Mutations in an antibody Fv against a RelE/ParE family toxin

The target is a type II toxin-antitoxin system RelE/ParE family toxin from an Anaerolineae bacterium.

Target sequence: MAGYKVVLSKRASKGLARLSPAARRTAEQVIETYLTTTPLTPIPGKTKRLRGKLAYLMQYDLSYGDRLWYWVDQAEHKVYIEYIGPHP

Starting Fv, with heavy (HC) and light (LC) chains each numbered sequentially: VH: QVKLVESGGGVVQPGRSLRLSCEASGFTDGYNLSHWVRQAPGKGLEWVAVINTASTQIYYADSVKGRFTISRDNSKNTVFMQMDSLRAEDTAVYYCHRSDFYDDYYFDYWGQGTLVTVSS VL: DIQMTQSPSTLSASVGDRVTITCRASQSIDDFLAWYQQKAGKAPKLLIYKASTLQSGVPSRFSGSGSETDFTLTISSLQPDDVATYYCQQDKEITDTFGQGTKVEIK

In silico complex, binder last:
Amino acid sequence: MAGYKVVLSKRASKGLARLSPAARRTAEQVIETYLTTTPLTPIPGKTKRLRGKLAYLMQYDLSYGDRLWYWVDQAEHKVYIEYIGPHP
Amino acid sequence: QVKLVESGGGVVQPGRSLRLSCEASGFTDGYNLSHWVRQAPGKGLEWVAVINTASTQIYYADSVKGRFTISRDNSKNTVFMQMDSLRAEDTAVYYCHRSDFYDDYYFDYWGQGTLVTVSS
Amino acid sequence: DIQMTQSPSTLSASVGDRVTITCRASQSIDDFLAWYQQKAGKAPKLLIYKASTLQSGVPSRFSGSGSETDFTLTISSLQPDDVATYYCQQDKEITDTFGQGTKVEIK
């Protein structure tokens, strides 16, 4: 079975580049492993769905207060990453 | 500091087209939902369209579906609305409305509006 | 689509009066409701989000309450600066739906 293609928005790509080295390694691992293989499987304590008008987005909690926002297009086998960065 | 400026309004005959622009300045990078909201003279607010930051979530009010197209160019910090097949009932002030979101943090911005008048 | 119904359409009160505006959603929107103030010739201004959270810089005489389908905006002591039209807006779905508005006037 083919995995998912992960597509970063320009906003998310900038956010990834701004992370600390440790947080960036974590984010890259999440992208390369979790998001490309089983992005629909919740991870307790790590993933949650956002609420309200952002409820189409999932959050993956990265180390050190950073987070990754994404949604899955099952029909196209794509994961769109919309934001990577700190809590405001 | 943070500013949204609409442009492109004017007077046109029914059946013609206009293109609205909303230029953003003073914003820091973030996630946002950008909307067009219109208000006919003496009437209430009517939501028209939304686009997310990546242009992967786009929705329209039923009254404009098939005639209006929202788009954005993030390199120019600009959101557009192409309005085709204009009708008299499209006469309104058109506002650019932008909501910036993080978890429990909520930012809400409006432009000054641009007037579109459709009359025969 | 979620429809928002406001009442009253017009409200006239004296300075110092307590003013209450109601908003009803056609289906549950949890607490995802915003209140906007619009003065003549100006763009709307956010007053309250998440039904009851006051936006920064908004006077404390404004408050919001309610959940699910029934919501209330209250001005505890009406001031001349509060003459405006007020709109509720559902914030549950990515498509924004506004109430038809409530015009507040001073007698």

All structures and binding effects here are computed and would need confirming by experiment.

1. The first candidate is LC D91N, in CDR-L3. Asp91 lies against target Lys53, forming a salt bridge and a backbone-to-backbone hydrogen bond with it. The predicted result is a large loss of binding relative to the parent sequence, here the starting Fv. The variant cannot be placed reliably on the target. Asparagine keeps the shape of aspartate but drops the charge, so the charge is probably what matters.

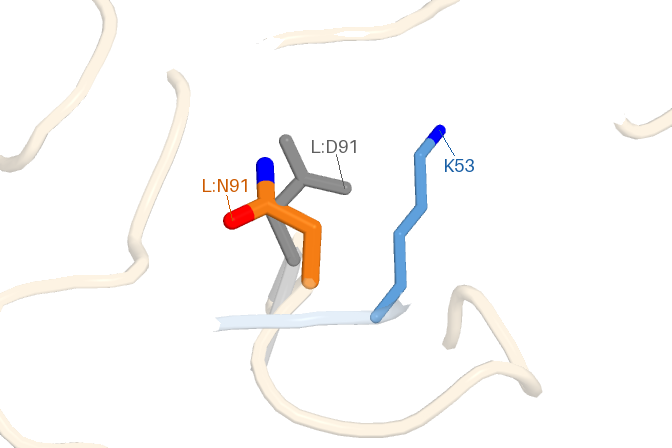
LC D91N beside target Lys53, with the old side chain gray, the new one orange and the target's residues blue. Each close-up shows one of several predicted models, with close polar atoms joined by dashes; the description keeps to bonds found in a majority of the models.

2. LC I94D changes a CDR-L3 isoleucine that rests against target Tyr56. The binder is predicted to hold on far more loosely than the parent sequence does, and no dependable binding arrangement emerges. An aromatic ring suits a hydrocarbon neighbor, whereas a carboxylate would likely give up water there with little in return.

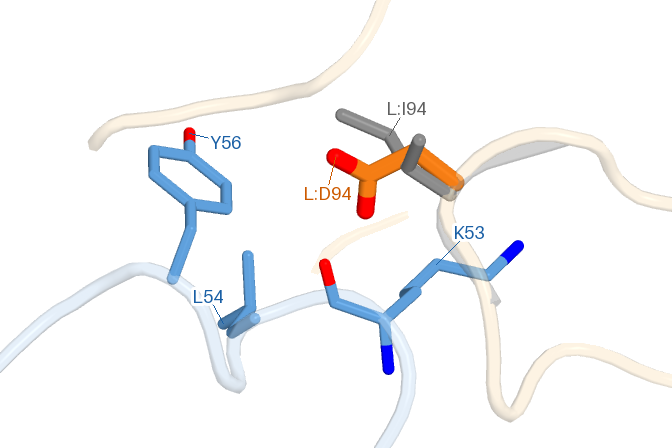
LC I94D, overlaid on the earlier design's pose, with target Lys53, Leu54 and Tyr56.

3. LC F32I replaces the CDR-L1 ring that lies against target Arg51 and Gly52. Predicted affinity is on a par with the parent sequence, which is kept. Ile32 makes no lasting contact, and the Fv binds in a different pose. The ring appears dispensable, although the changed pose means this is no evidence that isoleucine does the same job.

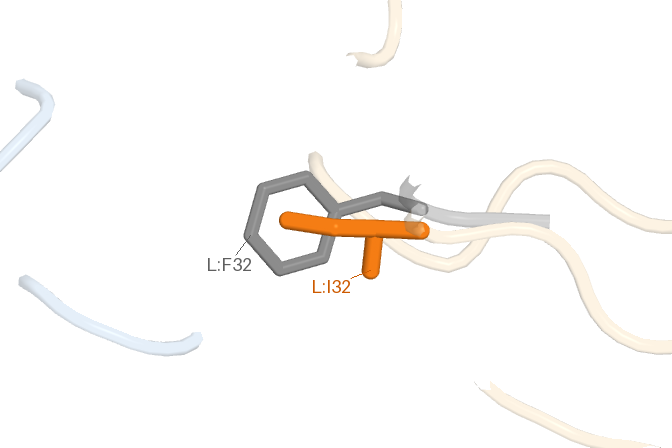
LC F32I, with the old binder overlaid on the new pose and no target residue close enough to draw.

4. LC F32P removes the same ring from target Arg51 and Gly52. This variant's predicted affinity decreases sharply, and its placement on the target is uncertain. Since isoleucine is tolerated, losing the ring is unlikely to be the whole explanation. Proline restricts the backbone and has no amide hydrogen, so it may distort CDR-L1.

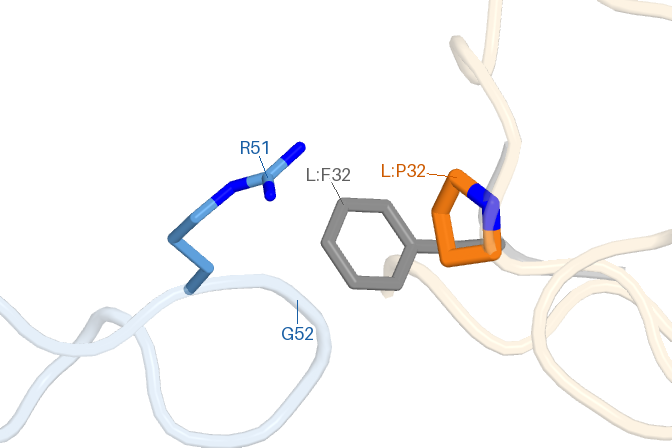
LC F32P, overlaid on the earlier design's pose, with target Arg51 and Gly52.

5. HC H35D alters a CDR-H1 histidine that only grazes target Lys53. Predicted binding stays level, and the mutation is not kept. Asp35 has no consistent target partner, although HC Tyr31 picks up a hydrogen bond to target Glu82. An acid near a lysine seems to add little unless the two actually pair.

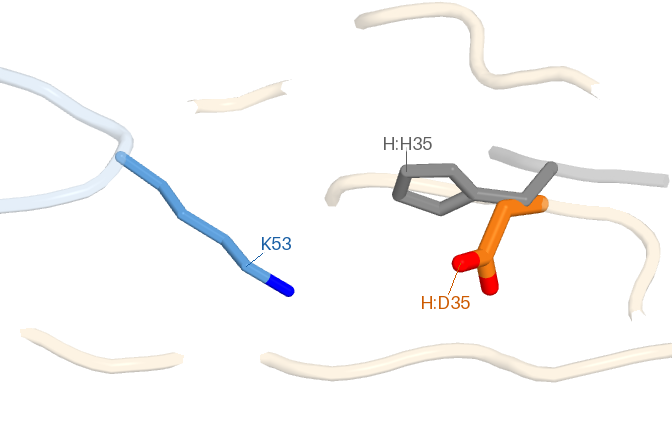
HC H35D with target Lys53.

6. LC D96E lengthens a CDR-L3 aspartate that forms a salt bridge with target Lys53. The computed result is a large loss against the parent sequence, with no trustworthy pose for the variant. The charge is unchanged, so the extra methylene probably misplaces the carboxylate or crowds the site. Together with LC D91N, this suggests that the lysine needs both the charge and a close geometric fit.

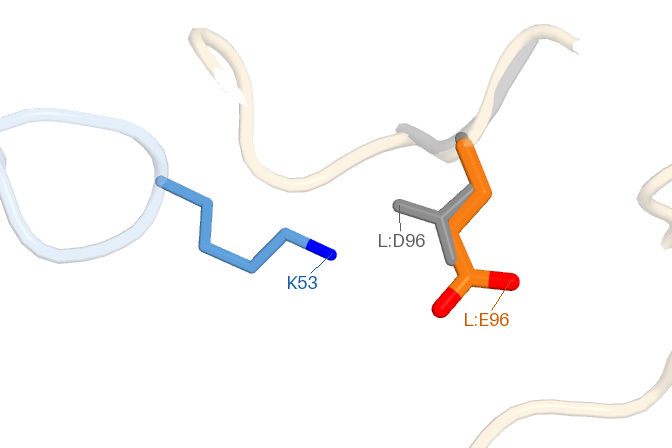
LC D96E, overlaid on the earlier design's pose, with target Lys53.

7. HC D29E is in CDR-H1, where Asp29 leans on target Arg11 and forms a salt bridge with target Arg18, both helical residues. The binder is expected to grip more loosely than the parent sequence does. Glu29 only brushes Arg11 and loses the Arg18 bridge. The pose shifts, moving target Arg51 away from both its partner LC Asp31 and the like-charged LC Lys50. The longer acid apparently fits poorly against this helix.

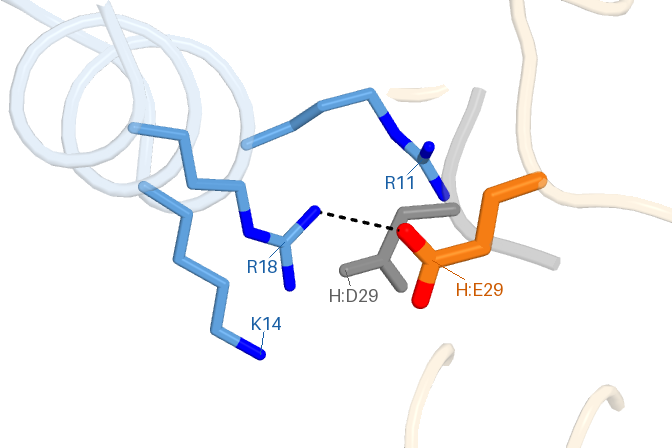
HC D29E with target Arg11, Lys14 and Arg18.

8. HC Q57K changes a CDR-H2 glutamine that sits against target Tyr56. The prediction is a large affinity gain, and this candidate becomes the parent sequence. Lys57 keeps the Tyr56 contact and also reaches target Trp71. A long, flexible chain with a positive tip suits aromatic rings, so cation-pi attraction is a plausible contributor.

Elsewhere, HC Asp29 gains a salt bridge to target Arg11, and HC Tyr31 a hydrogen bond to target Glu82. The bridge from LC Asp31 to target Arg51 disappears, as does the backbone hydrogen bond from LC Lys92 to target Lys53, so neither seems essential.

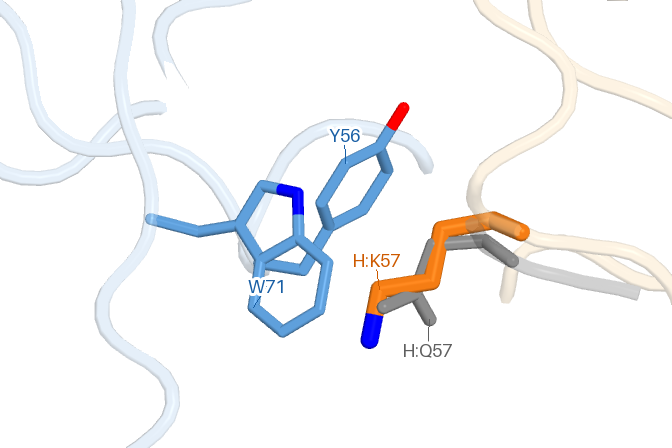
HC Q57K with target Tyr56 and Trp71.

9. HC T53A trims a CDR-H2 threonine that has no regular contact with the target. Predicted affinity decreases greatly from that of the new parent sequence. Ala53 just skims target Arg11, while HC Tyr31 loses its hydrogen bonds to target Tyr56 and Glu82 and its contact with target Leu57. New interactions (HC Ala54 with target Glu82, HC Ser99 with target Lys53, LC Asp31 with target Arg51) evidently do not compensate. A polar side chain here may help keep neighboring loops, and thus Tyr31, in position.

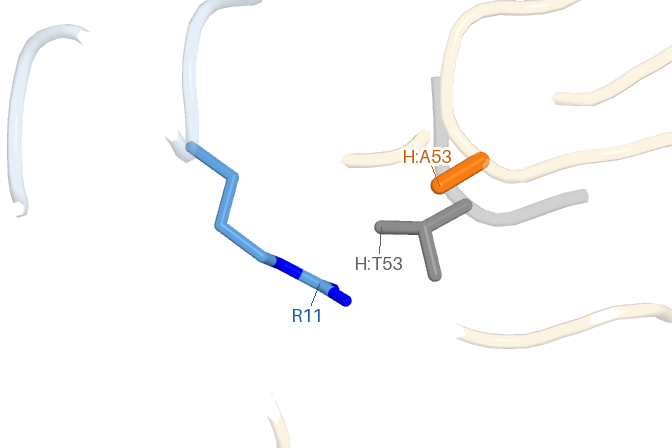
HC T53A with target Arg11.

10. HC N52L replaces a CDR-H2 asparagine that hydrogen bonds to target Tyr56. Predicted binding drops steeply, and the variant finds no convincing position on the target. Leucine is roughly similar in shape, but its side chain cannot hydrogen bond, which probably leaves the tyrosine hydroxyl short of a partner.

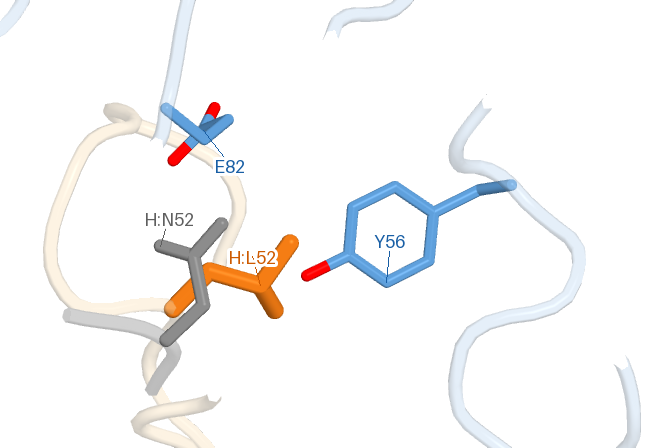
HC N52L, overlaid on the earlier design's pose, with target Tyr56 and Glu82.

11. HC Y102F removes the hydroxyl from a CDR-H3 ring that rests on target Pro88. The modelled result is parity in binding, so the parent sequence stands. Phe102 keeps the proline contact, and HC Asp29 adds a salt bridge to target Lys14 without evident benefit. Proline packs well against aromatic faces, and the hydroxyl appears unnecessary.

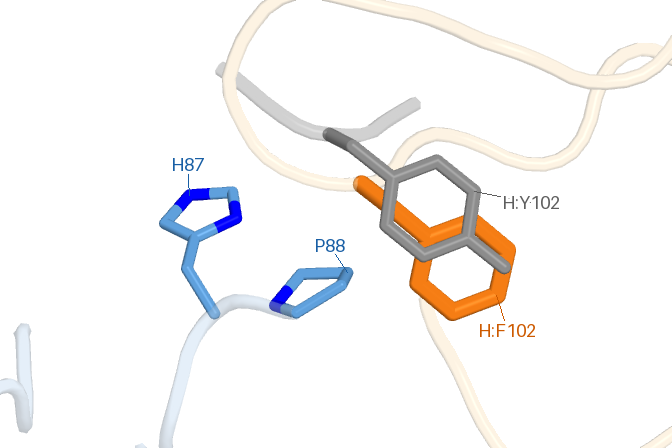
HC Y102F with target His87 and Pro88.

12. HC T53D returns to the CDR-H2 threonine that lacks a stable target partner. The binder is predicted to hold on more tightly than the parent sequence does, and the mutation is carried forward alongside HC Q57K. Asp53 lies against target Arg11 and forms a salt bridge with it. That arginine also gains a backbone hydrogen bond from HC Gly30 and contact with HC Tyr31, while losing its packing against HC Asp29. Unlike alanine, aspartate keeps the position polar, and its charge likely helps hold the arginine in place.

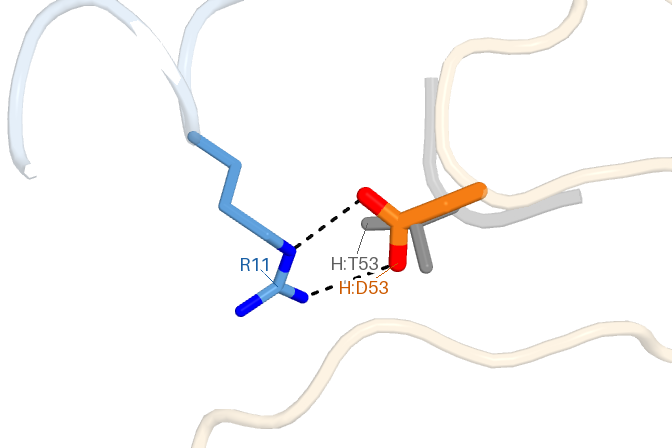
HC T53D with target Arg11.

13. HC D103E extends a CDR-H3 aspartate that forms a salt bridge with target Arg67 and both touches and hydrogen bonds to target His87. Predicted affinity matches the parent sequence, which stays. Glu103 preserves these interactions and adds a bridge to target Lys48. This site seems to have room for either acid, and the added flexibility may offset the extra ion pair.

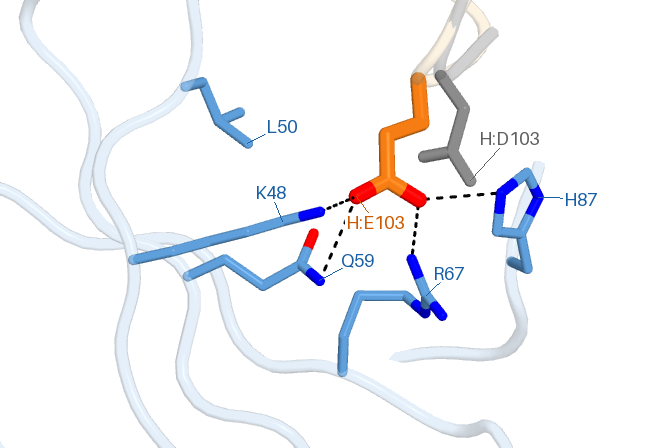
HC D103E with target Lys48, Leu50, Gln59, Arg67 and His87.

14. LC D30Y changes a CDR-L1 aspartate in marginal contact with target Arg51. Predicted affinity is maintained, and the mutation is left out. Tyr30 does not settle against the target. Such a big change in size and charge having so little effect suggests a peripheral position.

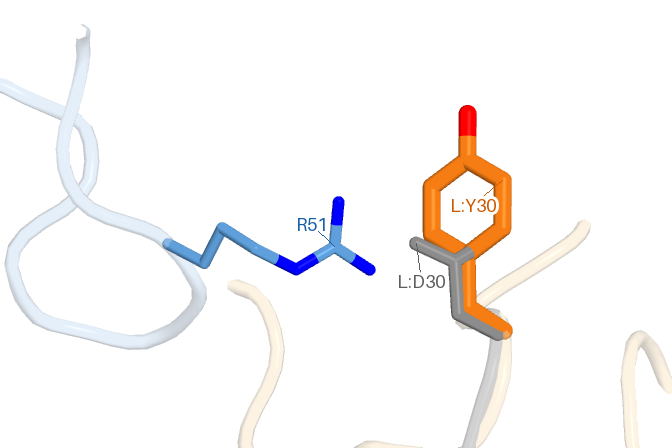
LC D30Y with target Arg51.

15. HC H97D is at the base of CDR-H3, where His97 lightly brushes target Lys53. Computed binding stays level, and the parent sequence is retained. Asp97 forms no persistent target contact, while target Arg11 loses its bridge to HC Asp29 and its contact with HC Tyr31. As with HC H35D, the added acid fails to pair with the lysine, perhaps because LC Asp91 and Asp96 already serve it.

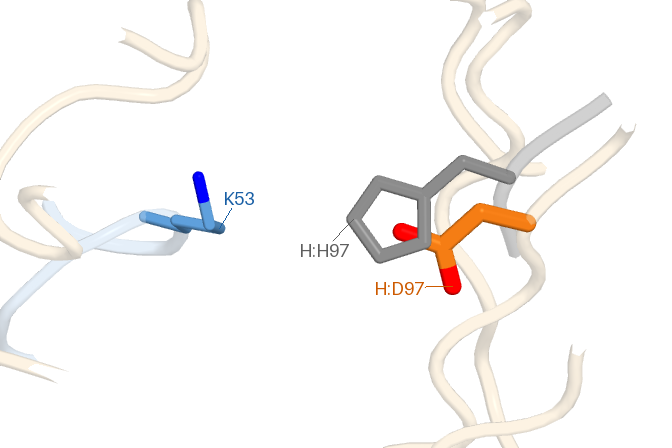
HC H97D with target Lys53.

16. HC K57Y replaces the CDR-H2 lysine lying against target Tyr56 and Trp71. The predicted result is a large loss of binding relative to the parent sequence. Tyr57 still touches both rings, though HC Asp53 no longer packs against target Arg11. Simply contacting the aromatic pair is apparently not enough: the positive charge, the flexibility or both may matter.

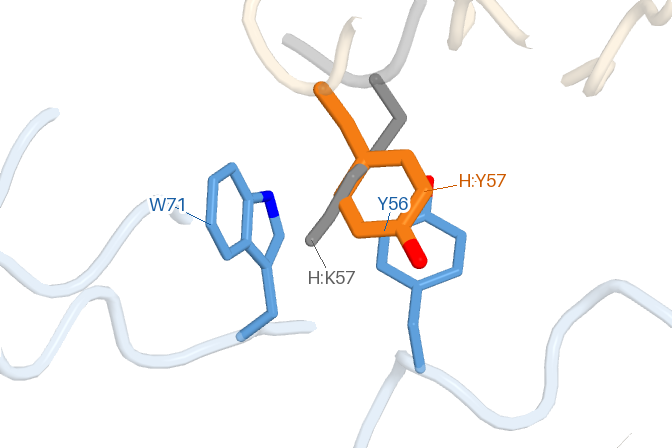
HC K57Y with target Tyr56 and Trp71.

17. HC K57R swaps that same lysine, beside target Tyr56 and Trp71, for the other long basic residue. The binder is predicted to hold on about as tightly as the parent sequence does, and lysine stays. Arg57 contacts both rings. HC Ala54 now meets target Glu82, and LC Asp31 bridges to target Arg51. Meanwhile, target Arg11 loses its interactions with HC Asp29's carboxylate and HC Tyr31, and target Trp71 loses a hydrogen bond to HC Thr56. With lysine and arginine both outperforming glutamine and tyrosine, positive charge is the likeliest common factor.

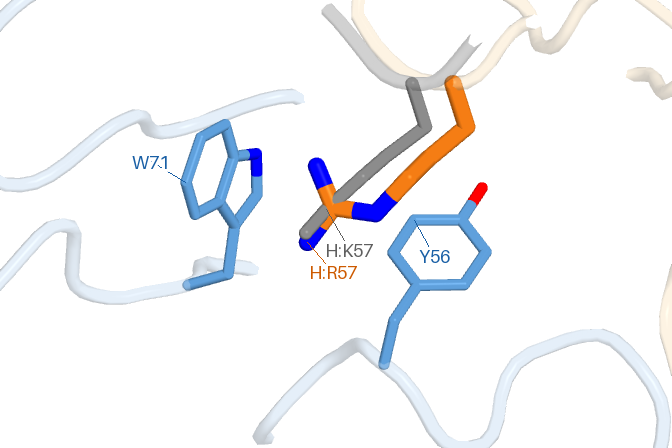
HC K57R with target Tyr56 and Trp71.

The best design overall is HC T53D + Q57K with the original LC. It has a confidently modelled interface and is predicted to bind far better than the starting Fv.

Final sequence: VH: QVKLVESGGGVVQPGRSLRLSCEASGFTDGYNLSHWVRQAPGKGLEWVAVINDASTKIYYADSVKGRFTISRDNSKNTVFMQMDSLRAEDTAVYYCHRSDFYDDYYFDYWGQGTLVTVSS VL: DIQMTQSPSTLSASVGDRVTITCRASQSIDDFLAWYQQKAGKAPKLLIYKASTLQSGVPSRFSGSGSETDFTLTISSLQPDDVATYYCQQDKEITDTFGQGTKVEIK

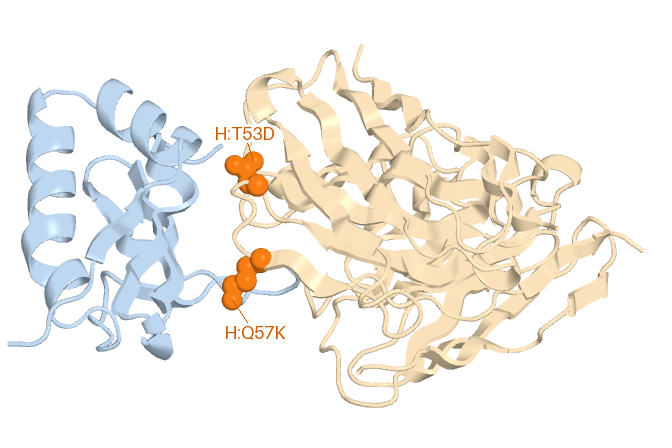
The whole final complex, with the target pale blue, the binder pale orange and side chains that differ from the start as orange spheres.

For this target, the predictions favor accurately placed acids opposite its basic residues. Target Lys53 wants aspartates at LC 91 and 96, and target Arg11 and Arg18 are best served by HC Asp29, with HC Asp53 also engaging Arg11. Opposite target Arg67 and His87, HC 103 accepts either acid.

Around target Tyr56, they favor lysine or arginine at HC 57, which also reaches target Trp71, a hydrogen-bonding asparagine at HC 52 and a hydrophobic isoleucine at LC 94. HC Tyr31 is never mutated here but looks worth preserving, since it touches target Arg11, Leu54, Leu57 and Trp69 and hydrogen bonds to target Tyr56 and Glu82. Either tyrosine or phenylalanine at HC 102 suits target Pro88.

The predictions argue against neutralizing LC Asp91, lengthening LC Asp96 or HC Asp29, and putting an acid at LC 94 or proline at LC 32. They also disfavor leucine at HC 52, alanine at HC 53 and tyrosine at HC 57. Extra acids at HC 35 or 97, which find no partner, bring no predicted gain.